Interviewer: The target is a cold-shock DNA-binding domain protein from the Bacteroidota/Chlorobiota group: MAARRGVVKWFDAKKGYGFIIHPEGGADIFVHYSQIISERRFKTLRTGQIVEFELHEGPKGLHARNVVPLDEVQRKAASGERTPRQQQSHSLSRS

The starting antibody Fv, numbered sequentially along each chain: VH: EVQLQQSGPELVKPGASVKMSCKASGYTFTDYVMHWVKQKPGQGLEWIGYIVIAFGYAKYNEKFKGKATLTSDKSSSTAYMELSSLTSEDSAVYYCARGVTMAYWGQGTLVTVSA VL: DIVMTQSPATLSVTPGDRVSLSCRASQSVGNMLHWYRQKSHESPRLLIKYASERESGIPSRFSGSGSGSDFTLSINSVEPEDVGVYYCQNALVVPLTFGSGTKLEIK

The predicted pose of the binder on its target:
Amino acid sequence: MAARRGVVKWFDAKKGYGFIIHPEGGADIFVHYSQIISERRFKTLRTGQIVEFELHEGPKGLHARNVVPLDEVQRKAASGERTPRQQQSHSLSRS
Amino acid sequence: EVQLQQSGPELVKPGASVKMSCKASGYTFTDYVMHWVKQKPGQGLEWIGYIVIAFGYAKYNEKFKGKATLTSDKSSSTAYMELSSLTSEDSAVYYCARGVTMAYWGQGTLVTVSA
Amino acid sequence: DIVMTQSPATLSVTPGDRVSLSCRASQSVGNMLHWYRQKSHESPRLLIKYASERESGIPSRFSGSGSGSDFTLSINSVEPEDVGVYYCQNALVVPLTFGSGTKLEIK
Repeated sequence: MAARRGVVKWFDAKKGYGFIIHPEGGADIFVHYSQIISERRFKTLRTGQIVEFELHEGPKGLHARNVVPLDEVQRKAASGERTPRQQQSHSLSRS
Repeated sequence: EVQLQQSGPELVKPGASVKMSCKASGYTFTDYVMHWVKQKPGQGLEWIGYIVIAFGYAKYNEKFKGKATLTSDKSSSTAYMELSSLTSEDSAVYYCARGVTMAYWGQGTLVTVSA
Repeated sequence: DIVMTQSPATLSVTPGDRVSLSCRASQSVGNMLHWYRQKSHESPRLLIKYASERESGIPSRFSGSGSGSDFTLSINSVEPEDVGVYYCQNALVVPLTFGSGTKLEIK
């Protein structure tokens, strides 16, 4: 599978999973912490982080393999000025 | 001010290797990927690969696997590219470029491979 | 690999002209398409990211449009400083291939 770029929609570090926004407008792409390529002890992703991954389709829908975090999130959303700050329920809507 | 300062021109013989540098300043070096791009004289741009500085993960265009090796030194905020087994096809300007959108570029390193 | 085809190869214009540069991808890249300009003896400069977002510091005469596989860079009133080679880049799928370029010249 050719690697492709995407943006993290949200990731729950305690549960160890989250979703990547589909780069072409399809269904959200599931990501499990075991697929994150990192030297960090705690494998996690941040909302708005740009990643590179392999897109796969399985019985439960789209999922990502070999997820590489590229840049740290440096935009206003990443610096604590998250779009859903006044909408904290928004960050929890994907449970 | 973000700056990427690349090492000077190299004149090398076929079969040798060359290692060039890209020294970063004006930002947190480990926060961004570093891309490398080749441009032969009078020709277009060719993507070589990137390195994720934070943990040293490199991804290559298949065309450059075995030719290019990407590394970095966090303590000196410097990214490196080594080209091996040089031929005349490797004569080019090589650029480093920071970030997923490649918004900041070094000035380029000219490599000339000549018998 | 995604092939990025740019046309025309060379475009000769008069200052003040409105110009459009074409970029076509061999497969859809969504909106993951960047445009660069390279002036003679200089490094490339990012102009437009994600098909239509102007990079900070880029004059408003530059705009980008398109999605999927057909993209356009427009300059609504060309200035002499716009001379150079313009490249589009697939930014969705590795390898992140560039187009062959469009050279913009002043008559």

Designer: None of these binders has been made or tested; all structures and outcomes are predictions.

Interviewer: How would VH G99Y with VL V94E change engagement with the target?

Designer: Predicted engagement weakens sharply, and no reliable pose emerges. VH Gly99, in CDR-H3, originally grazes target Asp71, while VL Val94 rests against target Ala3 and shares a backbone hydrogen bond with it. Crowding by tyrosine or the new charge could be responsible.

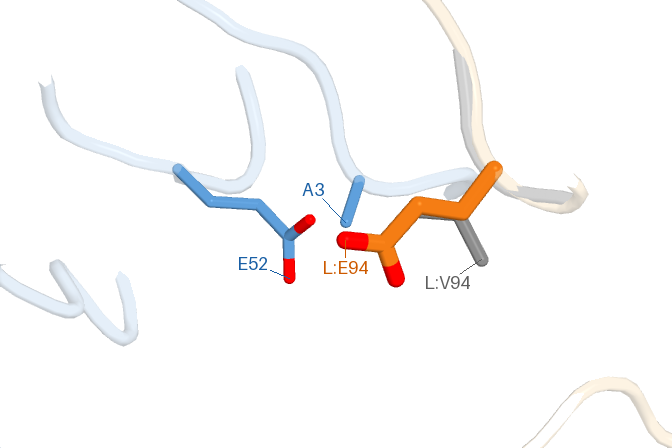
VL V94E overlaid on the earlier pose near Ala3 and Glu52, with the old side chain gray, the new one orange and target residues blue. Here and below, any dashes link polar atoms that lie close in one sampled model; the text goes by what most predictions agree on, which may be fewer bonds.

Interviewer: Is VH F55M with VH V100I predicted to improve on the starting design?

Designer: No, it is a large step backward, with no dependable pose. Phe55 normally lies against target Ser38 and Pro69, and Val100 nestles among target Ile50, Leu70 and Asp71. Both replacements stay hydrophobic, so shape may matter.

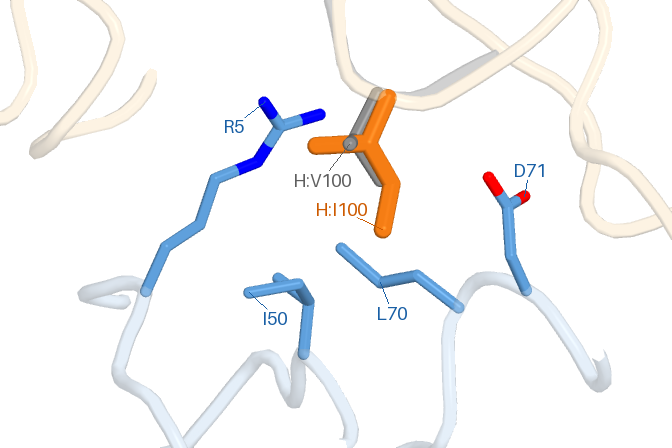
VH V100I with target Arg5, Ile50, Leu70 and Asp71.

Interviewer: What do VH Y32G and VL Y50I do to binding strength?

Designer: Predicted strength falls steeply, and the placement becomes uncertain. VH Tyr32 leans on target Asp71 and Gln74, whereas VL Tyr50 only brushes target Ile50. Glycine removes a ring and loosens CDR-H1, making it the likelier culprit, though the pairing leaves that open.

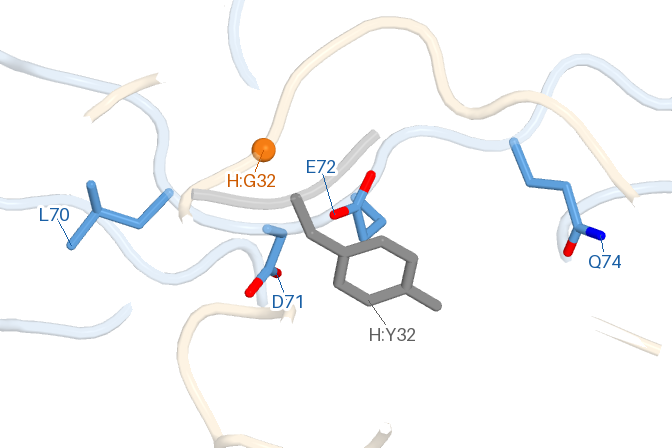
VH Y32G with target Leu70, Asp71, Glu72 and Gln74.

Interviewer: Is binding preserved with VH F55L and VH G99V?

Designer: No, predicted binding is greatly reduced, without a credible pose. Leucine lacks the flat ring that meets target Ser38 and Pro69, and valine adds branching beside target Asp71. Either could hurt.

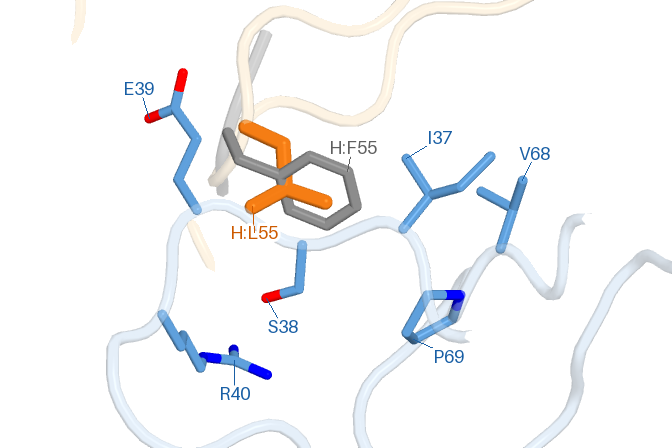
VH F55L overlaid on the earlier pose near target Ile37, Ser38, Glu39 and Pro69.

Interviewer: How do VH Y57D and VL L92Q alter recognition?

Designer: Predicted recognition worsens greatly, and the complex cannot be modelled with confidence. VH Tyr57 covers target Ile37 and Val68, and VL Leu92 lies against target Arg4, Pro23 and Glu24. Making both polar probably sacrifices hydrophobic contact.

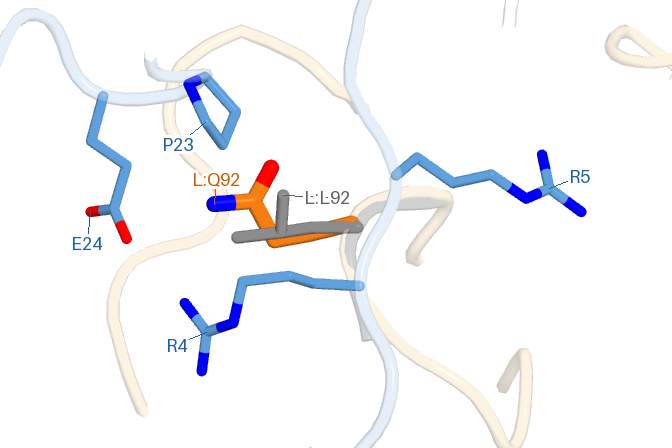
VL L92Q overlaid on the earlier pose near target Arg4, Arg5, Pro23 and Glu24.

Interviewer: How would VH V52L with VH V100Y change engagement?

Designer: Modelled engagement is far weaker, with no trustworthy pose. Val52 skims target Val68, Pro69 and Leu70, and Val100 already fits against Leu70. Enlarging both may overfill that region.

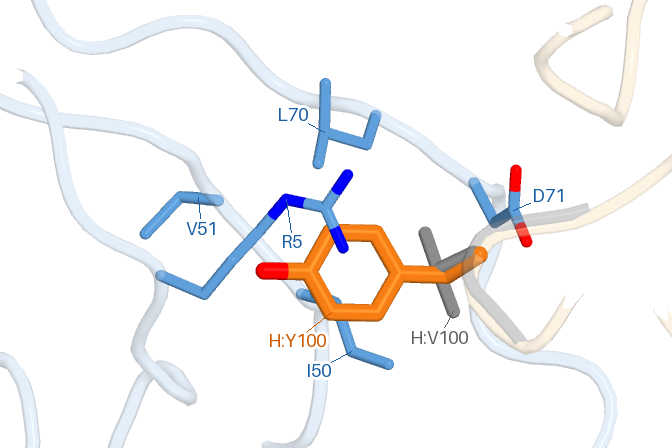
VH V100Y overlaid on the earlier pose near target Ile50, Leu70 and Asp71.

Interviewer: Does VH D31S improve on the starting design?

Designer: Yes, it is a predicted improvement and becomes the current lead. Asp31, in CDR-H1, puts a negative charge beside target Glu72. Serine keeps the backbone hydrogen bond and packing there and adds another hydrogen bond to Glu72. Trading repulsion for a hydrogen bond plausibly explains the gain. VL Val94 also gains contact with target Glu52.

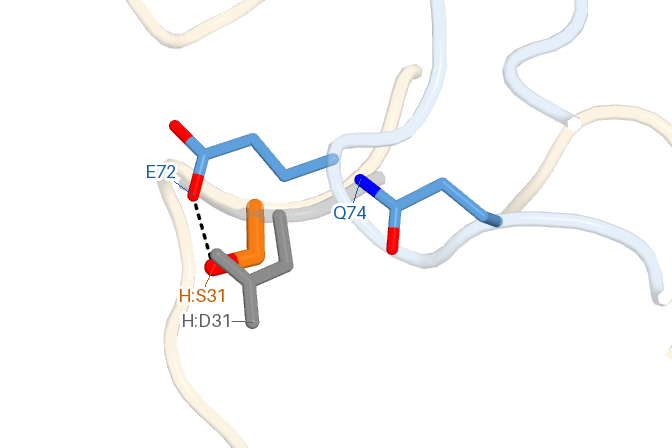
VH D31S with target Glu72 and Gln74.

Interviewer: What is the impact of VL E53S with VL V94T on binding strength?

Designer: Predicted strength increases, so both join the current lead. Threonine resembles valine in shape but carries a hydroxyl. It keeps the backbone bond with target Ala3 and adds a hydrogen bond to that residue's backbone, though it packs less. Ser53 gives up a salt bridge with target Arg75, and VL Tyr50 and Leu92 lose contact with target Arg75 and Arg4, respectively. The new bond may outweigh these losses, but neither swap appears alone.

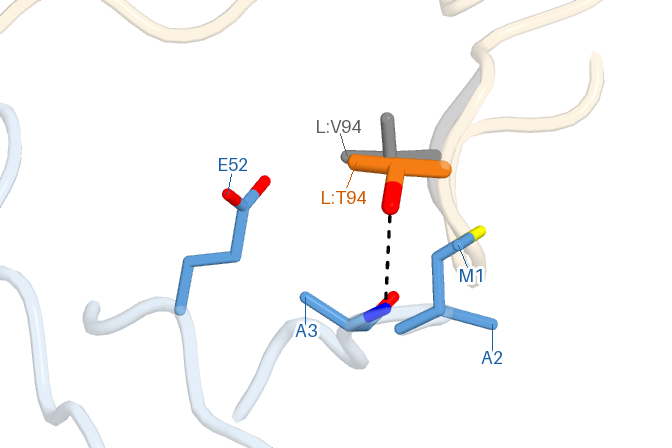
VL V94T with target Ala2, Ala3 and Glu52.

Interviewer: Does binding survive VH Y50L?

Designer: It is predicted to drop heavily. Tyr50, in CDR-H2, hydrogen-bonds to target Glu52 and presses against both Glu52 and Leu70. Leucine, shorter and without a hydroxyl, loses all of that and merely grazes target Arg5. VL Thr94 also loses its added bond to Ala3. This site seems to need tyrosine's reach and polar tip.

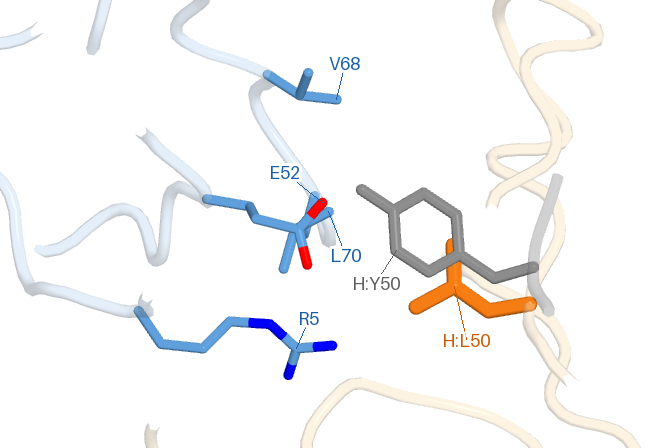
VH Y50L with target Arg5, Glu52, Val68 and Leu70.

Interviewer: How do VH Y32L and VH F55M affect recognition?

Designer: Predicted recognition worsens. Leu32 spreads from target Asp71 across Pro69 to Glu72 and forms a backbone bond with Leu70. Met55 loses target Pro69 but bonds to Glu39 through its backbone. However, the binder shifts: VH Ser31 loses its backbone bond to Glu72, and VH Val33 loses its hold on Leu70 and Asp71. The new contacts apparently fail to compensate.

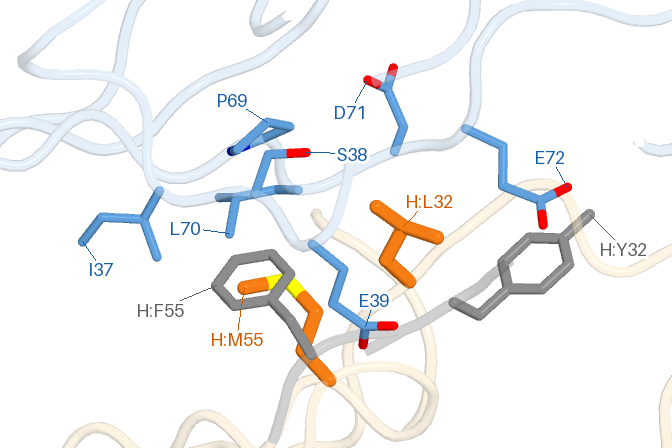
VH Y32L and F55M with target Ile37 to Glu39 and Pro69 to Glu72.

Interviewer: How would VH V52M with VH G99A change engagement?

Designer: Predicted engagement is much weaker, with no convincing pose. Both add bulk at light contacts, Val52 by target Val68 to Leu70 and Gly99 by target Asp71. Space may be tight, or position 99 may need glycine's backbone freedom.

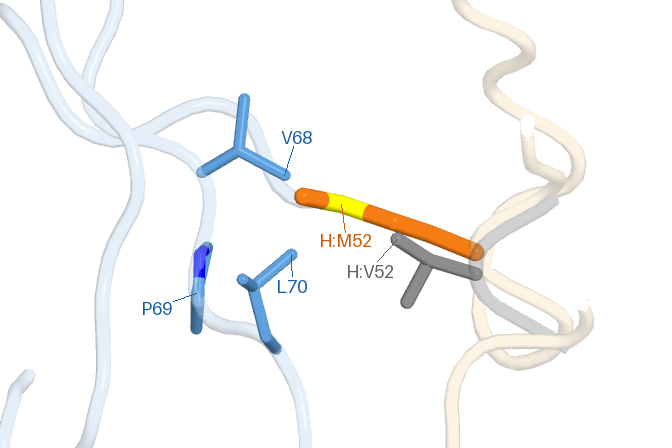
VH V52M overlaid on the earlier pose near target Val68, Pro69 and Leu70.

Interviewer: Is VL Y50T an improvement on the current lead?

Designer: No, it is predicted to be roughly equal and is not carried forward. The tyrosine, in CDR-L2, only brushes target Ile50, and threonine makes no lasting contact. Although the pose moves and VL Met32 leaves target Arg5, the ring seems dispensable in this design.

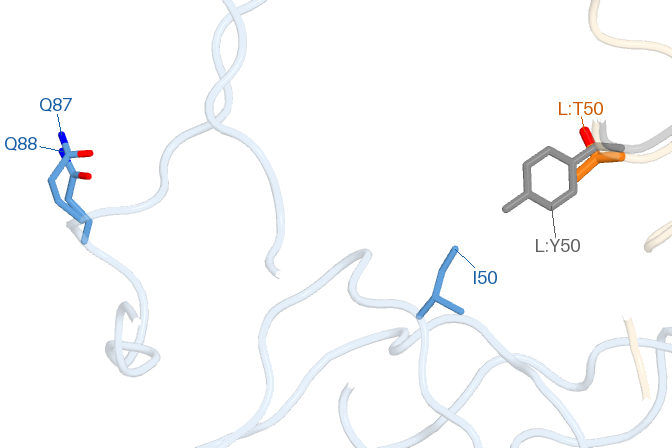
VL Y50T with target Ile50, Gln87 and Gln88.

Interviewer: What do VL S28D and VL N31T do to binding strength?

Designer: Predicted strength decreases sharply. Position 28 sits at the edge of target Glu24 before and after, and neither residue at 31 holds a steady contact. The binder shifts, and VL Thr94 loses its added bond to Ala3. Repulsion between Asp28 and Glu24 is possible, but the contacts hardly explain so large a drop.

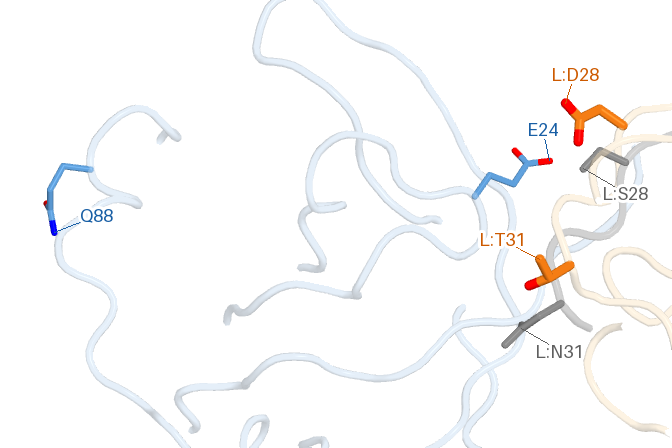
VL S28D and N31T with target Glu24 and Gln88.

Interviewer: Is binding preserved with VL M32W and VL L96M?

Designer: It is preserved and improved in the prediction, and both join the current lead. Met32, in CDR-L1, meets only target Arg5, whereas tryptophan also covers Gly6, Val7, Pro23 and Ile50. That largely nonpolar patch suits a broad ring. Met96 settles against Arg5, which leucine only skims, and VL Thr94 gains contact with target Glu52. Fuller packing probably helps, though the swaps share the credit.

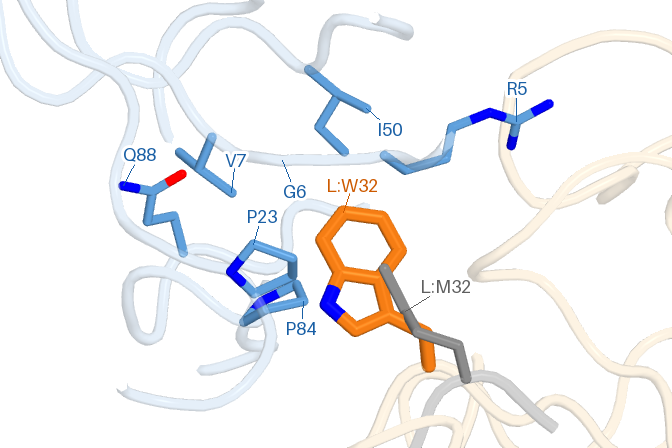
VL M32W with target Arg5, Gly6, Val7, Pro23 and Ile50.

Interviewer: How does VL L92P alter recognition?

Designer: Predicted recognition worsens. Proline keeps the backbone bond with target Arg5 but loses leucine's packing against Pro23 and Glu24, probably for lack of reach. VL Thr94 gains a hydrogen bond to target Glu52, but VL Ser28 loses one to Glu24, while VL Val93 and VH Phe55 lose contact with target Arg4 and Ile37, respectively.

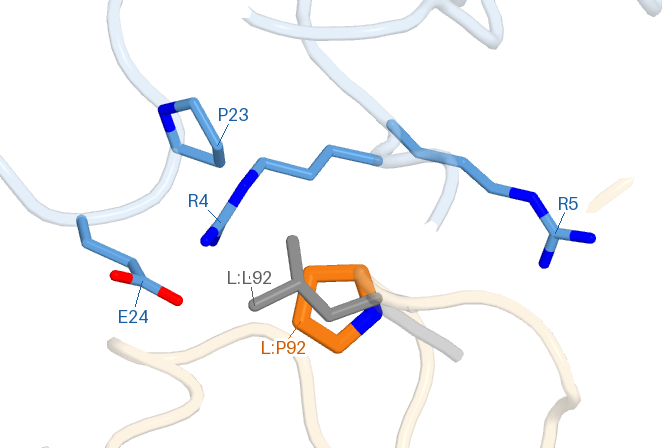
VL L92P with target Arg4, Arg5, Pro23 and Glu24.

Interviewer: Which design is best overall?

Designer: The one carrying VH D31S and VL M32W, E53S, V94T and L96M. It is predicted to bind far better than the start, with a confidently modelled interface: VH: EVQLQQSGPELVKPGASVKMSCKASGYTFTSYVMHWVKQKPGQGLEWIGYIVIAFGYAKYNEKFKGKATLTSDKSSSTAYMELSSLTSEDSAVYYCARGVTMAYWGQGTLVTVSA VL: DIVMTQSPATLSVTPGDRVSLSCRASQSVGNWLHWYRQKSHESPRLLIKYASSRESGIPSRFSGSGSGSDFTLSINSVEPEDVGVYYCQNALVTPMTFGSGTKLEIK

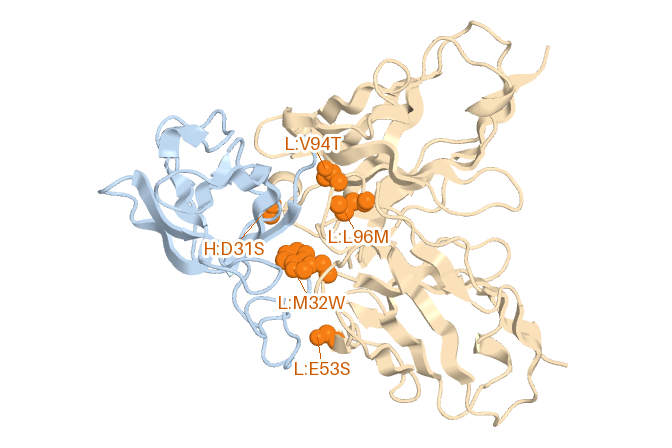
The final complex, with the target pale blue, the binder pale orange and changed side chains as orange spheres.

Interviewer: What does this target want from a binder?

Designer: On VH, the predictions favor a small, neutral hydrogen-bond donor at 31 facing target Glu72, and tyrosine at 50 reaching Glu52, which also forms a salt bridge with VH Lys59. Val33 and Val100 hold target Leu70 and Asp71, flanked by aromatics at 32, 55 and 57.

On VL, they favor a broad aromatic at 32 over the patch around target Val7, methionine at 96 against Arg5, leucine at 92 reaching Pro23, and threonine at 94 bonding to Ala3.

They argue against an acid beside target Glu72, and possibly Glu24, and against shortening VH Tyr50 or VL Leu92. Enlarging VH 52, 99 or 100 and replacing the flanking aromatics also look risky, although that evidence comes only from paired swaps.